Reading a binder interface on MraZ, one mutant at a time

The target is the division/cell wall cluster transcriptional repressor MraZ from an unclassified Akkermansia, possibly a single domain of it: MLLLSGRRLELPTVKAYTREKFQQLIDKIEATPGYTEAQIDLFIGRLYANCVEAIINAQGKLLIPKQMCEHAQLSSSVRLAARRGYFELWEPSLYEEVSRRENANISDINQSYGIL

The starting design is a 93-residue minibinder: SLAKEAVDKVEKAVDENPDLSIEDLAKKVGKIVIEYRKKIGIPGMTIEDLANPDGPQYMLFEFLEDLAEIMRNDPERRQEAKEFLESLLKSAQ

Predicted starting complex, target first:
Amino acid sequence: MLLLSGRRLELPTVKAYTREKFQQLIDKIEATPGYTEAQIDLFIGRLYANCVEAIINAQGKLLIPKQMCEHAQLSSSVRLAARRGYFELWEPSLYEEVSRRENANISDINQSYGIL
Amino acid sequence: SLAKEAVDKVEKAVDENPDLSIEDLAKKVGKIVIEYRKKIGIPGMTIEDLANPDGPQYMLFEFLEDLAEIMRNDPERRQEAKEFLESLLKSAQ
């Protein structure tokens, strides 16, 4: 599982990809119009340099790099959000806050349809 | 592969236990992960230690709980959850 630091609705999180889904992200970036091959190669090189593999050690601890834990405020607990093509690792209070912000964004649309 | 077999057992446990609480389902999933780790030469994890809220393994347990809940409740995301679990299990040291 490959990790990148990220944000959602201005809240810090860690994005988690399988190797297959990470390659699909790379392919999408390579196909982005409006950039030179050199610009795309530089950006992809920086993605690989900032990407870290999550591991479970011999003691059964899920290891996430310290700087990613500091960025996303992760310590002893985590909540998982499913996204299109990746997962997000959340500190539990930030998970509740991002969910609340997401629900606020949906409520305007739902007032029109009344389904959710 | 042993990781894929473990993931298939997790999916079977999810499907066979639709009325089990998420916590009890997560414990069944945790036992499957422990058996996988034994097969790859990393013994010593117990379900009591894994599911201990004050223990160093609890983040892994919560991760497994959330994946199991996605597999049970979100059929559009089930295949992705299986692939993430397989990827995580293959990362074991």
């Amino acid at each position: 599982m490959l990790l990148l630091s990220g944000r959602r609705l201005e809240l810090p999180t860690v994005k988690a990809y399988t190797r297959e889904k990470f390659q699909q992200l790379i392919d999408k970036i390579e196909a982005t119009p409006g950039y030179t091959e050199a610009q795309i190669d530089l950006f992809i090189g920086r993605l690989y340099a900032n990407c870290v593999e999550a591991i479970i050690n011999a003691q059964g601890k899920l290891l996430i790099p310290k700087q990613m834990c500091e960025h996303a405020q992760l310590s002893s607990s985590v909540r998982l959000a499913a996204r299109r093509g990746y997962f997000e690792l959340w500190e539990p209070s930030l998970y509740e806050e991002v969910s609340r912000r997401e629900n606020a964004n949906i409520s305007d649309i739902n007032q029109s349809y009344g389904i959710l | 592969s042993l990781a894929k077999e473990a993931v298939d057992k997790v999916e079977k446990a999810v499907d066979e236990n639709p009325d089990l609480s998420i916590e009890d389902l997560a414990k069944k999933v945790g036992k499957i992960v422990i058996e996988y780790r034994k097969k790859i030469g990393i013994p010593g994890m117990t379900i009591e230690d894994l599911a201990n809220p004050d223990g160093p393994q609890y983040m892994l347990f919560e991760f497994l709980e959330d994946l199991a809940e996605i597999m049970r409740n979100d059929p559009e995301r089930r295949q992705e959850a299986k692939e993430f679990l397989e990827s995580l299990l293959k990362s074991a040291q």

All structures and binding effects described here are inferred by computation, and none has been observed in an experiment.

The site is built mostly from target strands and loops. Binder helix 4 lies against target Q59, G60 and L62 and the stretch from S76 to L80, where binder D66 forms a salt bridge with target R79. Helix 5 covers target M1, A16, I55, I56 and F87, while R37 reaches in from helix 2. Substitutions always refer to the binder. Each mutant is compared with the parent, meaning the best design so far.

1. I70V, L88M and Q93L are made together. In the parent, I70 rests on target F87, L88 rests on target I56, and the terminal Q93 has no steady contact. Predicted binding is much weaker, and the mutant finds no reliable pose. Shortening one hydrophobic side chain and reshaping another may disturb the fit, but none of the three substitutions can be singled out.

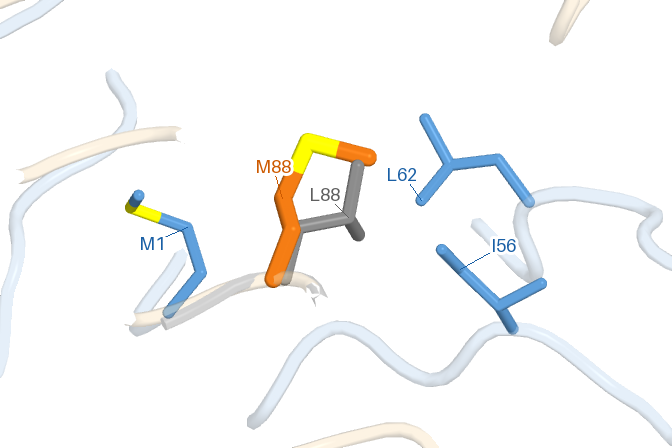
L88M near target M1, I56 and L62, with the old side chain in gray, the new one in orange and target residues in blue. Dashes in these pictures mark polar contacts in a single prediction; some don't hold up in repeat predictions, and the text doesn't count them.

2. R77L replaces a helix 5 arginine that touches target A82 and R84, bringing two positive charges close together. The modelled interaction is about unchanged, and the parent stays. Leucine keeps the A82 contact, while binder E80 loses its hydrogen bond to the backbone of target G85. Any relief from charge repulsion may be small or offset by the lost contacts.

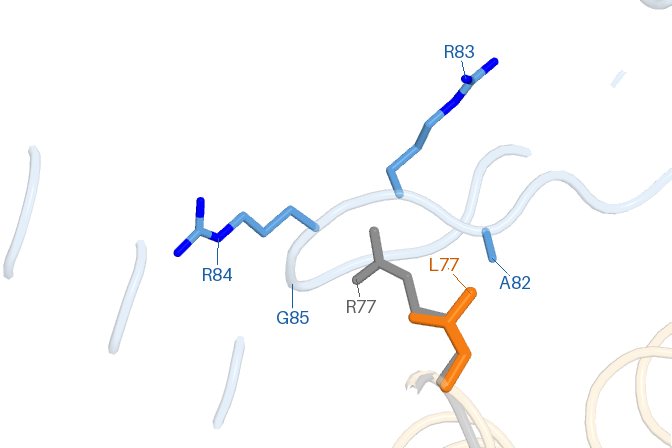
R77L with target A82, R83, R84 and G85.

3. Q93Y puts an aromatic ring on the last residue, where glutamine makes no lasting contact with the target. This is expected to reduce affinity sharply. No dependable pose emerges, and the parent's contacts do not explain why.

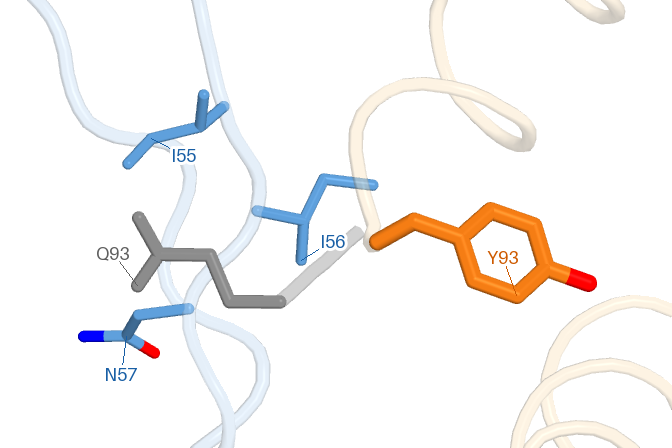
Q93Y overlaid on the parent's pose, near target I55, I56 and N57.

4. Q57L changes a helix 4 glutamine that lies against target Q59 and G60 and hydrogen-bonds to the Q59 backbone. The modelled interaction gets far weaker, and the mutant cannot be placed with confidence. Leucine has no polar group to offer a backbone, so the amide probably helps locate this end of the helix.

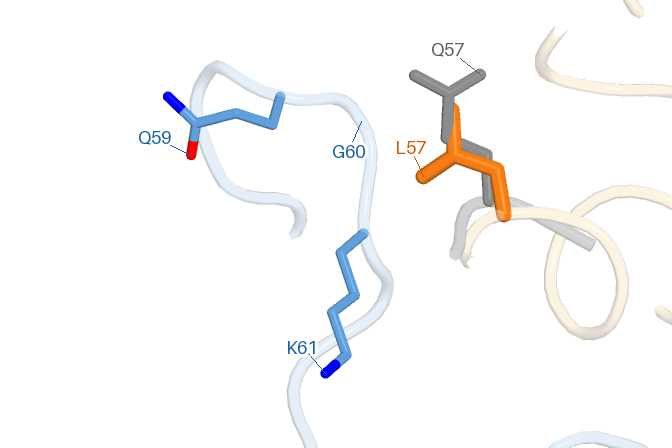
Q57L overlaid on the parent's pose, beside target Q59, G60 and K61.

5. E62Q removes the charge from a helix 4 glutamate that hydrogen-bonds to target S77 and to the backbone of V78. Predicted binding is stronger, and this mutant becomes the parent. Glutamine keeps the backbone bond and still touches S77, though it no longer hydrogen-bonds to it. The likely advantage is that a neutral side chain costs less to withdraw from water than a carboxylate with no salt-bridge partner.

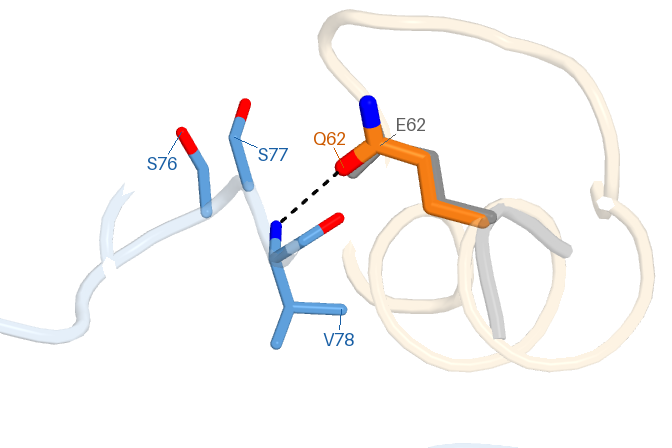
E62Q against target S76, S77 and V78.

6. L88W enlarges the helix 5 leucine that sits on target I56. The substitution is expected to reduce affinity and is not kept. The binder adopts a different pose, with tryptophan against target Y35, Q39, L42 and F43 and hydrogen bonding to Q39. The ring may be too large for the original space, and its new contacts do not amount to a better interface.

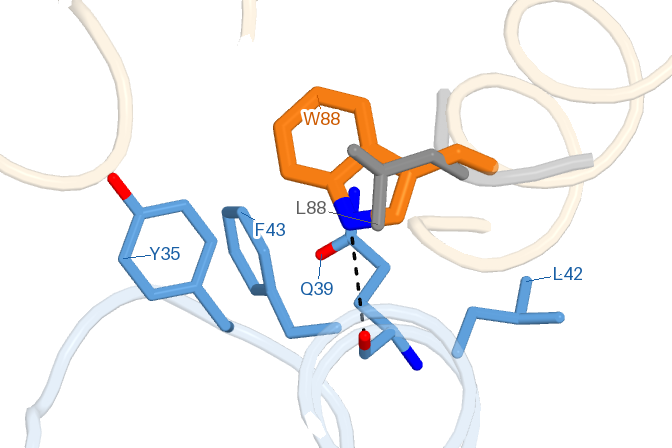
L88W with target Y35, Q39, L42 and F43, the parent overlaid on the mutant's pose.

7. E80Y replaces a helix 5 glutamate that, in the current parent, forms a salt bridge with target K21 and touches F87. The modelled interaction gets weaker. Tyrosine lies against target K21, G85 and F87, but a bulky ring apparently fits too poorly here to repay the lost charge pair.

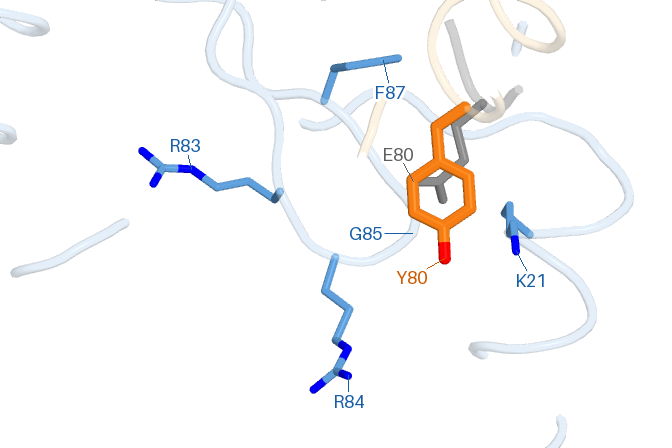
E80Y among target K21, R83, R84, G85 and F87.

8. M59L, L60M and R77V come as a set. M59 touches target L62, S76 and V78, L60 touches target I56, and R77 touches target A82. Predicted binding is weaker. L59 no longer reaches S76, M60 adds target G60, and V77 stays on A82. Elsewhere, binder R37 loses its hydrogen bond to the target N57 backbone and binder M45 leaves G60. Reshaping two neighbors on helix 4 may unsettle the packing, although the individual effects cannot be separated.

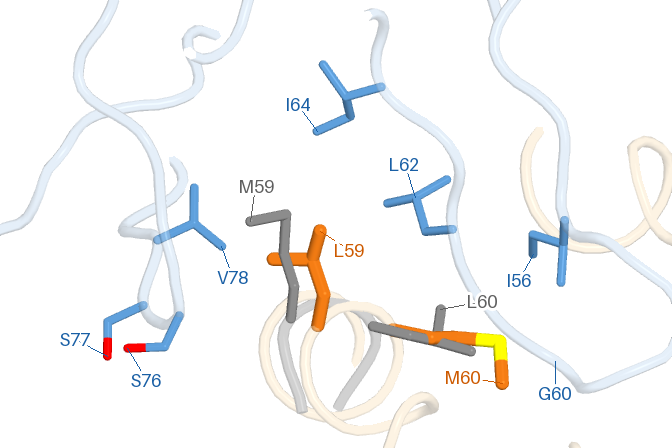
M59L and L60M with target I56, G60, L62, I64 and S76 to V78.

9. E83W swaps a helix 5 glutamate that only grazes target T18 for the largest side chain. This is expected to reduce affinity. Tryptophan does gain a contact with target K21, so the contacts offer no clear explanation. Perhaps this polar margin gives a large ring too little shelter.

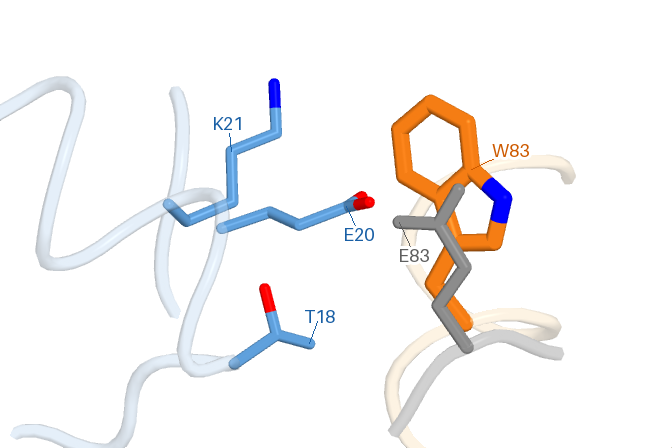
E83W near target T18, E20 and K21.

10. F84L removes a helix 5 ring nestled among target A16, Y17, T18, Y86 and F87. Predicted binding is much weaker. The pose changes, leaving leucine just brushing target L42 and R46. Phenylalanine probably anchors the helix by filling this hollow in a way that a smaller, branched side chain cannot.

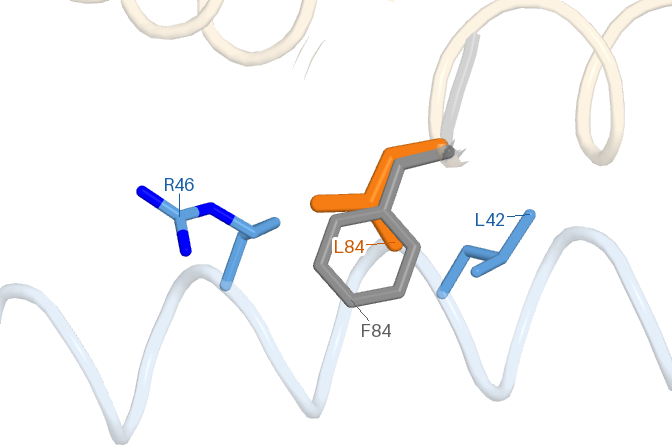
F84L with target L42 and R46, the parent overlaid on the mutant's pose.

11. Y36F, R37L and E80L are combined. On helix 2, Y36 has no steady target contact and R37 hydrogen-bonds to the backbone of target N57 and A58, while E80 pairs with target K21 and touches F87. The modelled interaction gets stronger, and all three substitutions pass into the new parent. F36 stays clear of the target and L37 barely reaches target I56, but binder L80 fits against target K21, G85, Y86 and F87. Binder M59 also gains target I64, and binder A92 gains I56. Better nonpolar packing plausibly outweighs the lost polar bonds, though no one substitution can take the credit.

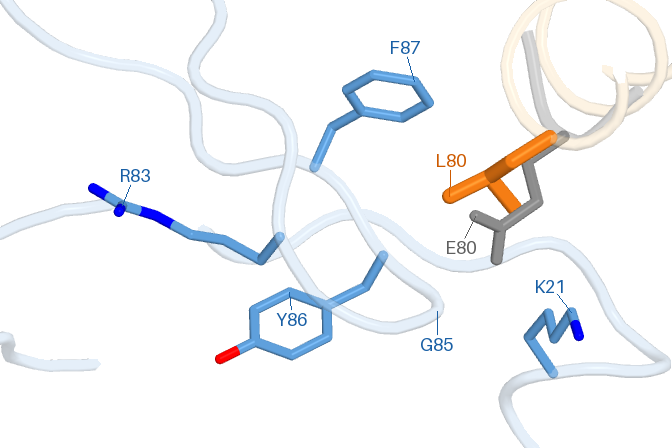
E80L among target K21, R83, G85, Y86 and F87.

12. E69W, I70K and L88V alter both main helices. E69 skims target R79, I70 rests on target F87, and L88 rests on target I56. Predicted binding is far weaker, with no reliable pose. Placing a charge at one hydrophobic contact and trimming another could each be costly, and the added tryptophan may also contribute.

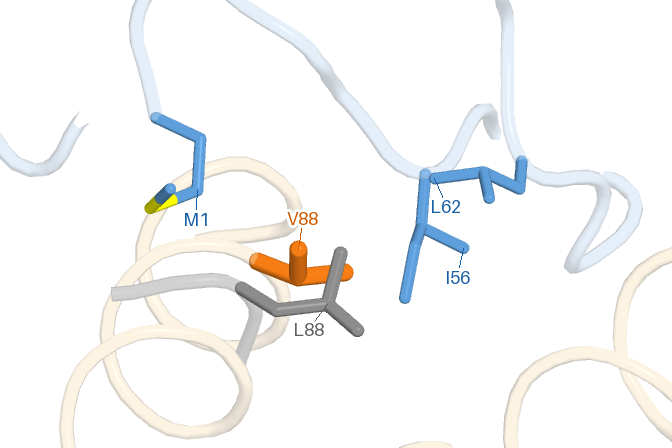
L88V near target M1, I56 and L62.

13. Q62W replaces the glutamine that touches target S77 and V78 and bonds to the V78 backbone. The substitution is expected to reduce affinity greatly. Tryptophan touches both residues without the hydrogen bond, and binder M59 loses its contact with V78. The rigid ring may prevent helix 4 from settling against this loop.

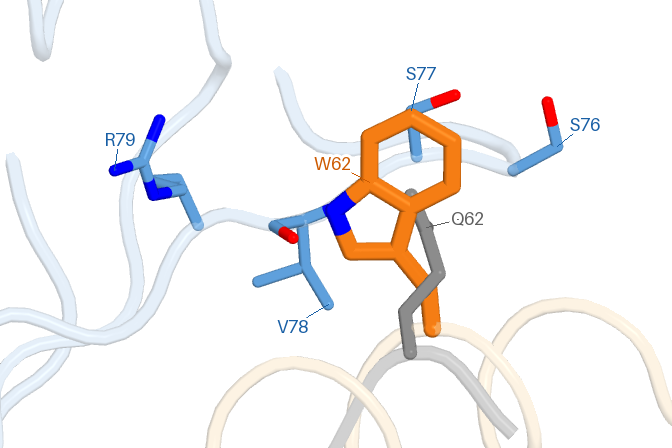
Q62W against target S76, S77, V78 and R79.

14. F63M changes a helix 4 ring surrounded by target M1, L62, V78, L80 and L89. Predicted binding is stronger, and the mutant takes over as parent. Methionine touches only target L62 and L80, but other contacts shift. Binder P56 gains target K61, binder L88 gains target M1, and binder S91 moves its side-chain hydrogen bond from the backbone of target I56 to that of A54. Binder M45 and M59 lose target G60 and I64, respectively. A slimmer, flexible side chain may let both helices seat more comfortably, even though it touches less itself.

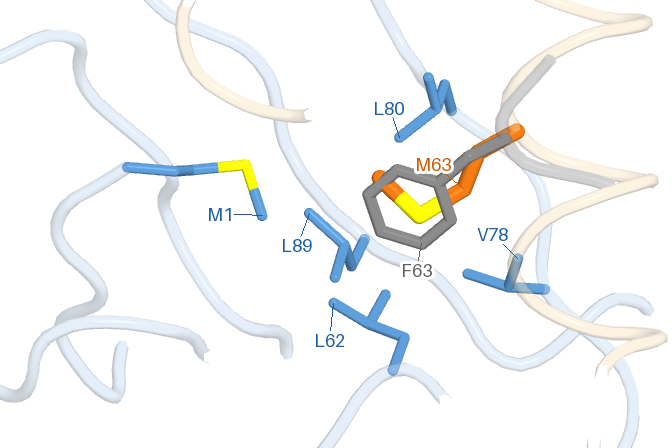
F63M among target M1, L62, V78, L80 and L89.

15. F84Y adds a hydroxyl to the ring that now contacts target M1, A16 and F87. The modelled interaction gets much weaker. Tyrosine keeps those neighbors, but binder S91 loses its hydrogen bond to the target A54 backbone and its backbone-to-backbone bond with I56, bonding to I56 through its side chain instead. The hydroxyl probably lacks room or a polar partner. Together with F84L, this suggests a close match to phenylalanine.

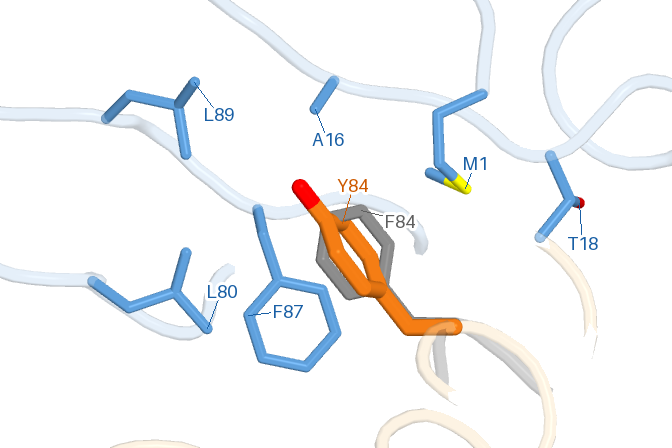
F84Y among target M1, A16, T18, L80, F87 and L89.

16. Q62M replaces the amide that touches target S77 and bonds to the V78 backbone with a nonpolar chain of similar length. Predicted binding is essentially the same, and the parent is retained. Methionine only brushes S77 and V78, while binder M63 gains a V78 contact. The hydrogen bond therefore looks dispensable, and being neutral and slender may matter more at this position.

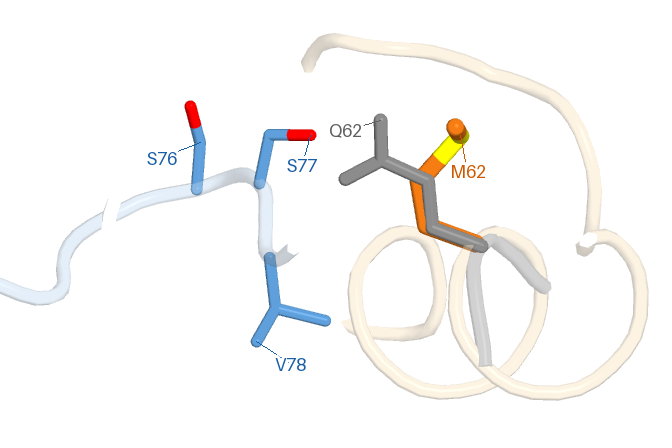
Q62M against target S76, S77 and V78.

17. R77E reverses the charge of a residue that touches target A82 and now hydrogen-bonds to the backbone of target R83. Little change in affinity is expected, so the parent again stays. Glutamate keeps the A82 contact and loses the bond. As with R77L, charge seems to count for little here.

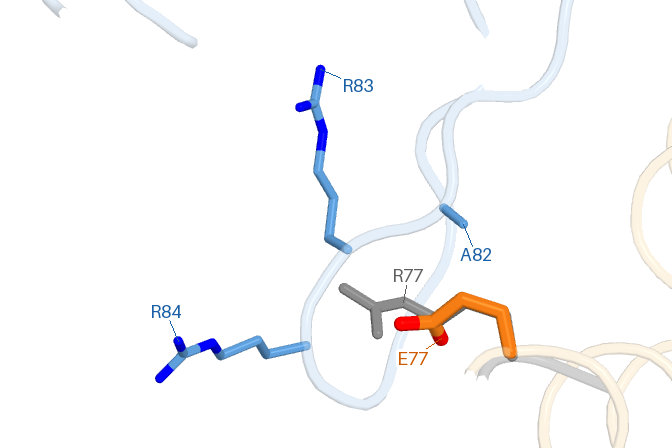
R77E beside target A82, R83 and R84.

18. I70K, R77E and L80F are made together. I70 rests on target F87, R77 contacts target A82 and the R83 backbone, and binder L80 touches target K21, G85 and F87. The modelled interaction gets weaker. K70 reaches A82 as well as F87, E77 hardly meets A82, and F80 adds target Y86. Since R77E alone makes little difference, the likelier causes are the charge beside F87, the ring at position 80, or both.

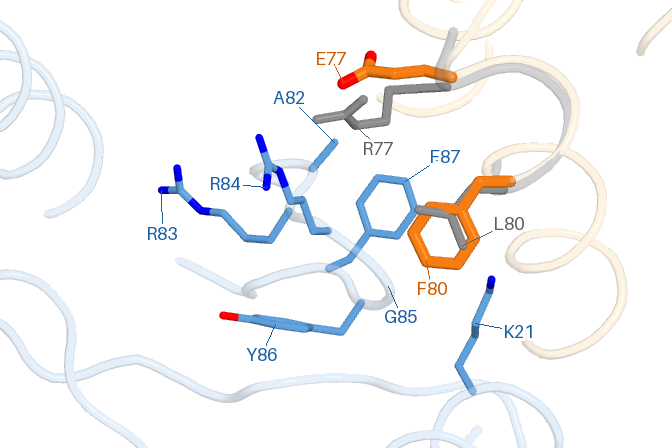
L80F and R77E with target K21 and A82 to F87.

The best design overall is mutant 14, which carries Y36F, R37L, E62Q, F63M and E80L. Its interface is modelled with confidence, and its predicted binding is much stronger than that of the starting design.

Its sequence is: SLAKEAVDKVEKAVDENPDLSIEDLAKKVGKIVIEFLKKIGIPGMTIEDLANPDGPQYMLFQMLEDLAEIMRNDPERRQLAKEFLESLLKSAQ

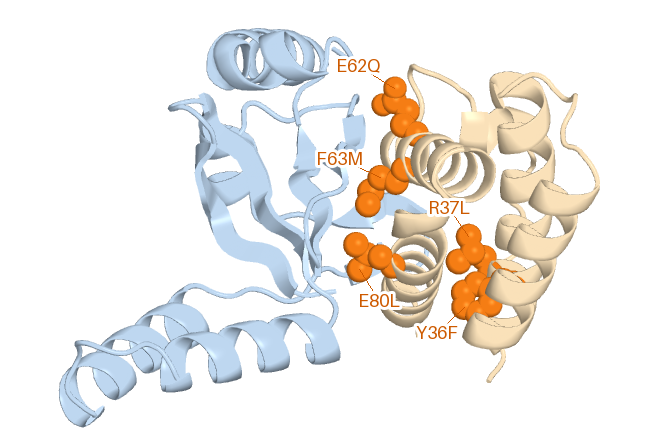
The final complex, with the target in pale blue, the binder in pale orange and the side chains that differ from the start as orange spheres.

The predictions favor a closely fitted hydrophobic face on helices 4 and 5. They call for phenylalanine at binder position 84 against target M1, A16 and F87, leucine at 88 against target M1 and I56, and methionine at 63 against target L62 and L80. The best design also keeps M59, L60 and I70 and places leucine at 80, although the evidence for these choices comes from combined substitutions.

Around that face, the models favor glutamine at 57 to bond with the target Q59 backbone and a slender, neutral residue, glutamine or methionine, at 62. Binder D66, paired with target R79, and binder S91, bonded to the target backbone, remain in the final interface but are never varied. Position 77 tolerates arginine, leucine or glutamate.

The predictions argue against large rings at 62, 80, 83, 88 and 93, against either shrinking F84 or giving it a hydroxyl, and, less firmly, against lysine at 70. On this surface, a side chain that fits its space is expected to do more for affinity than one that simply touches more of the target.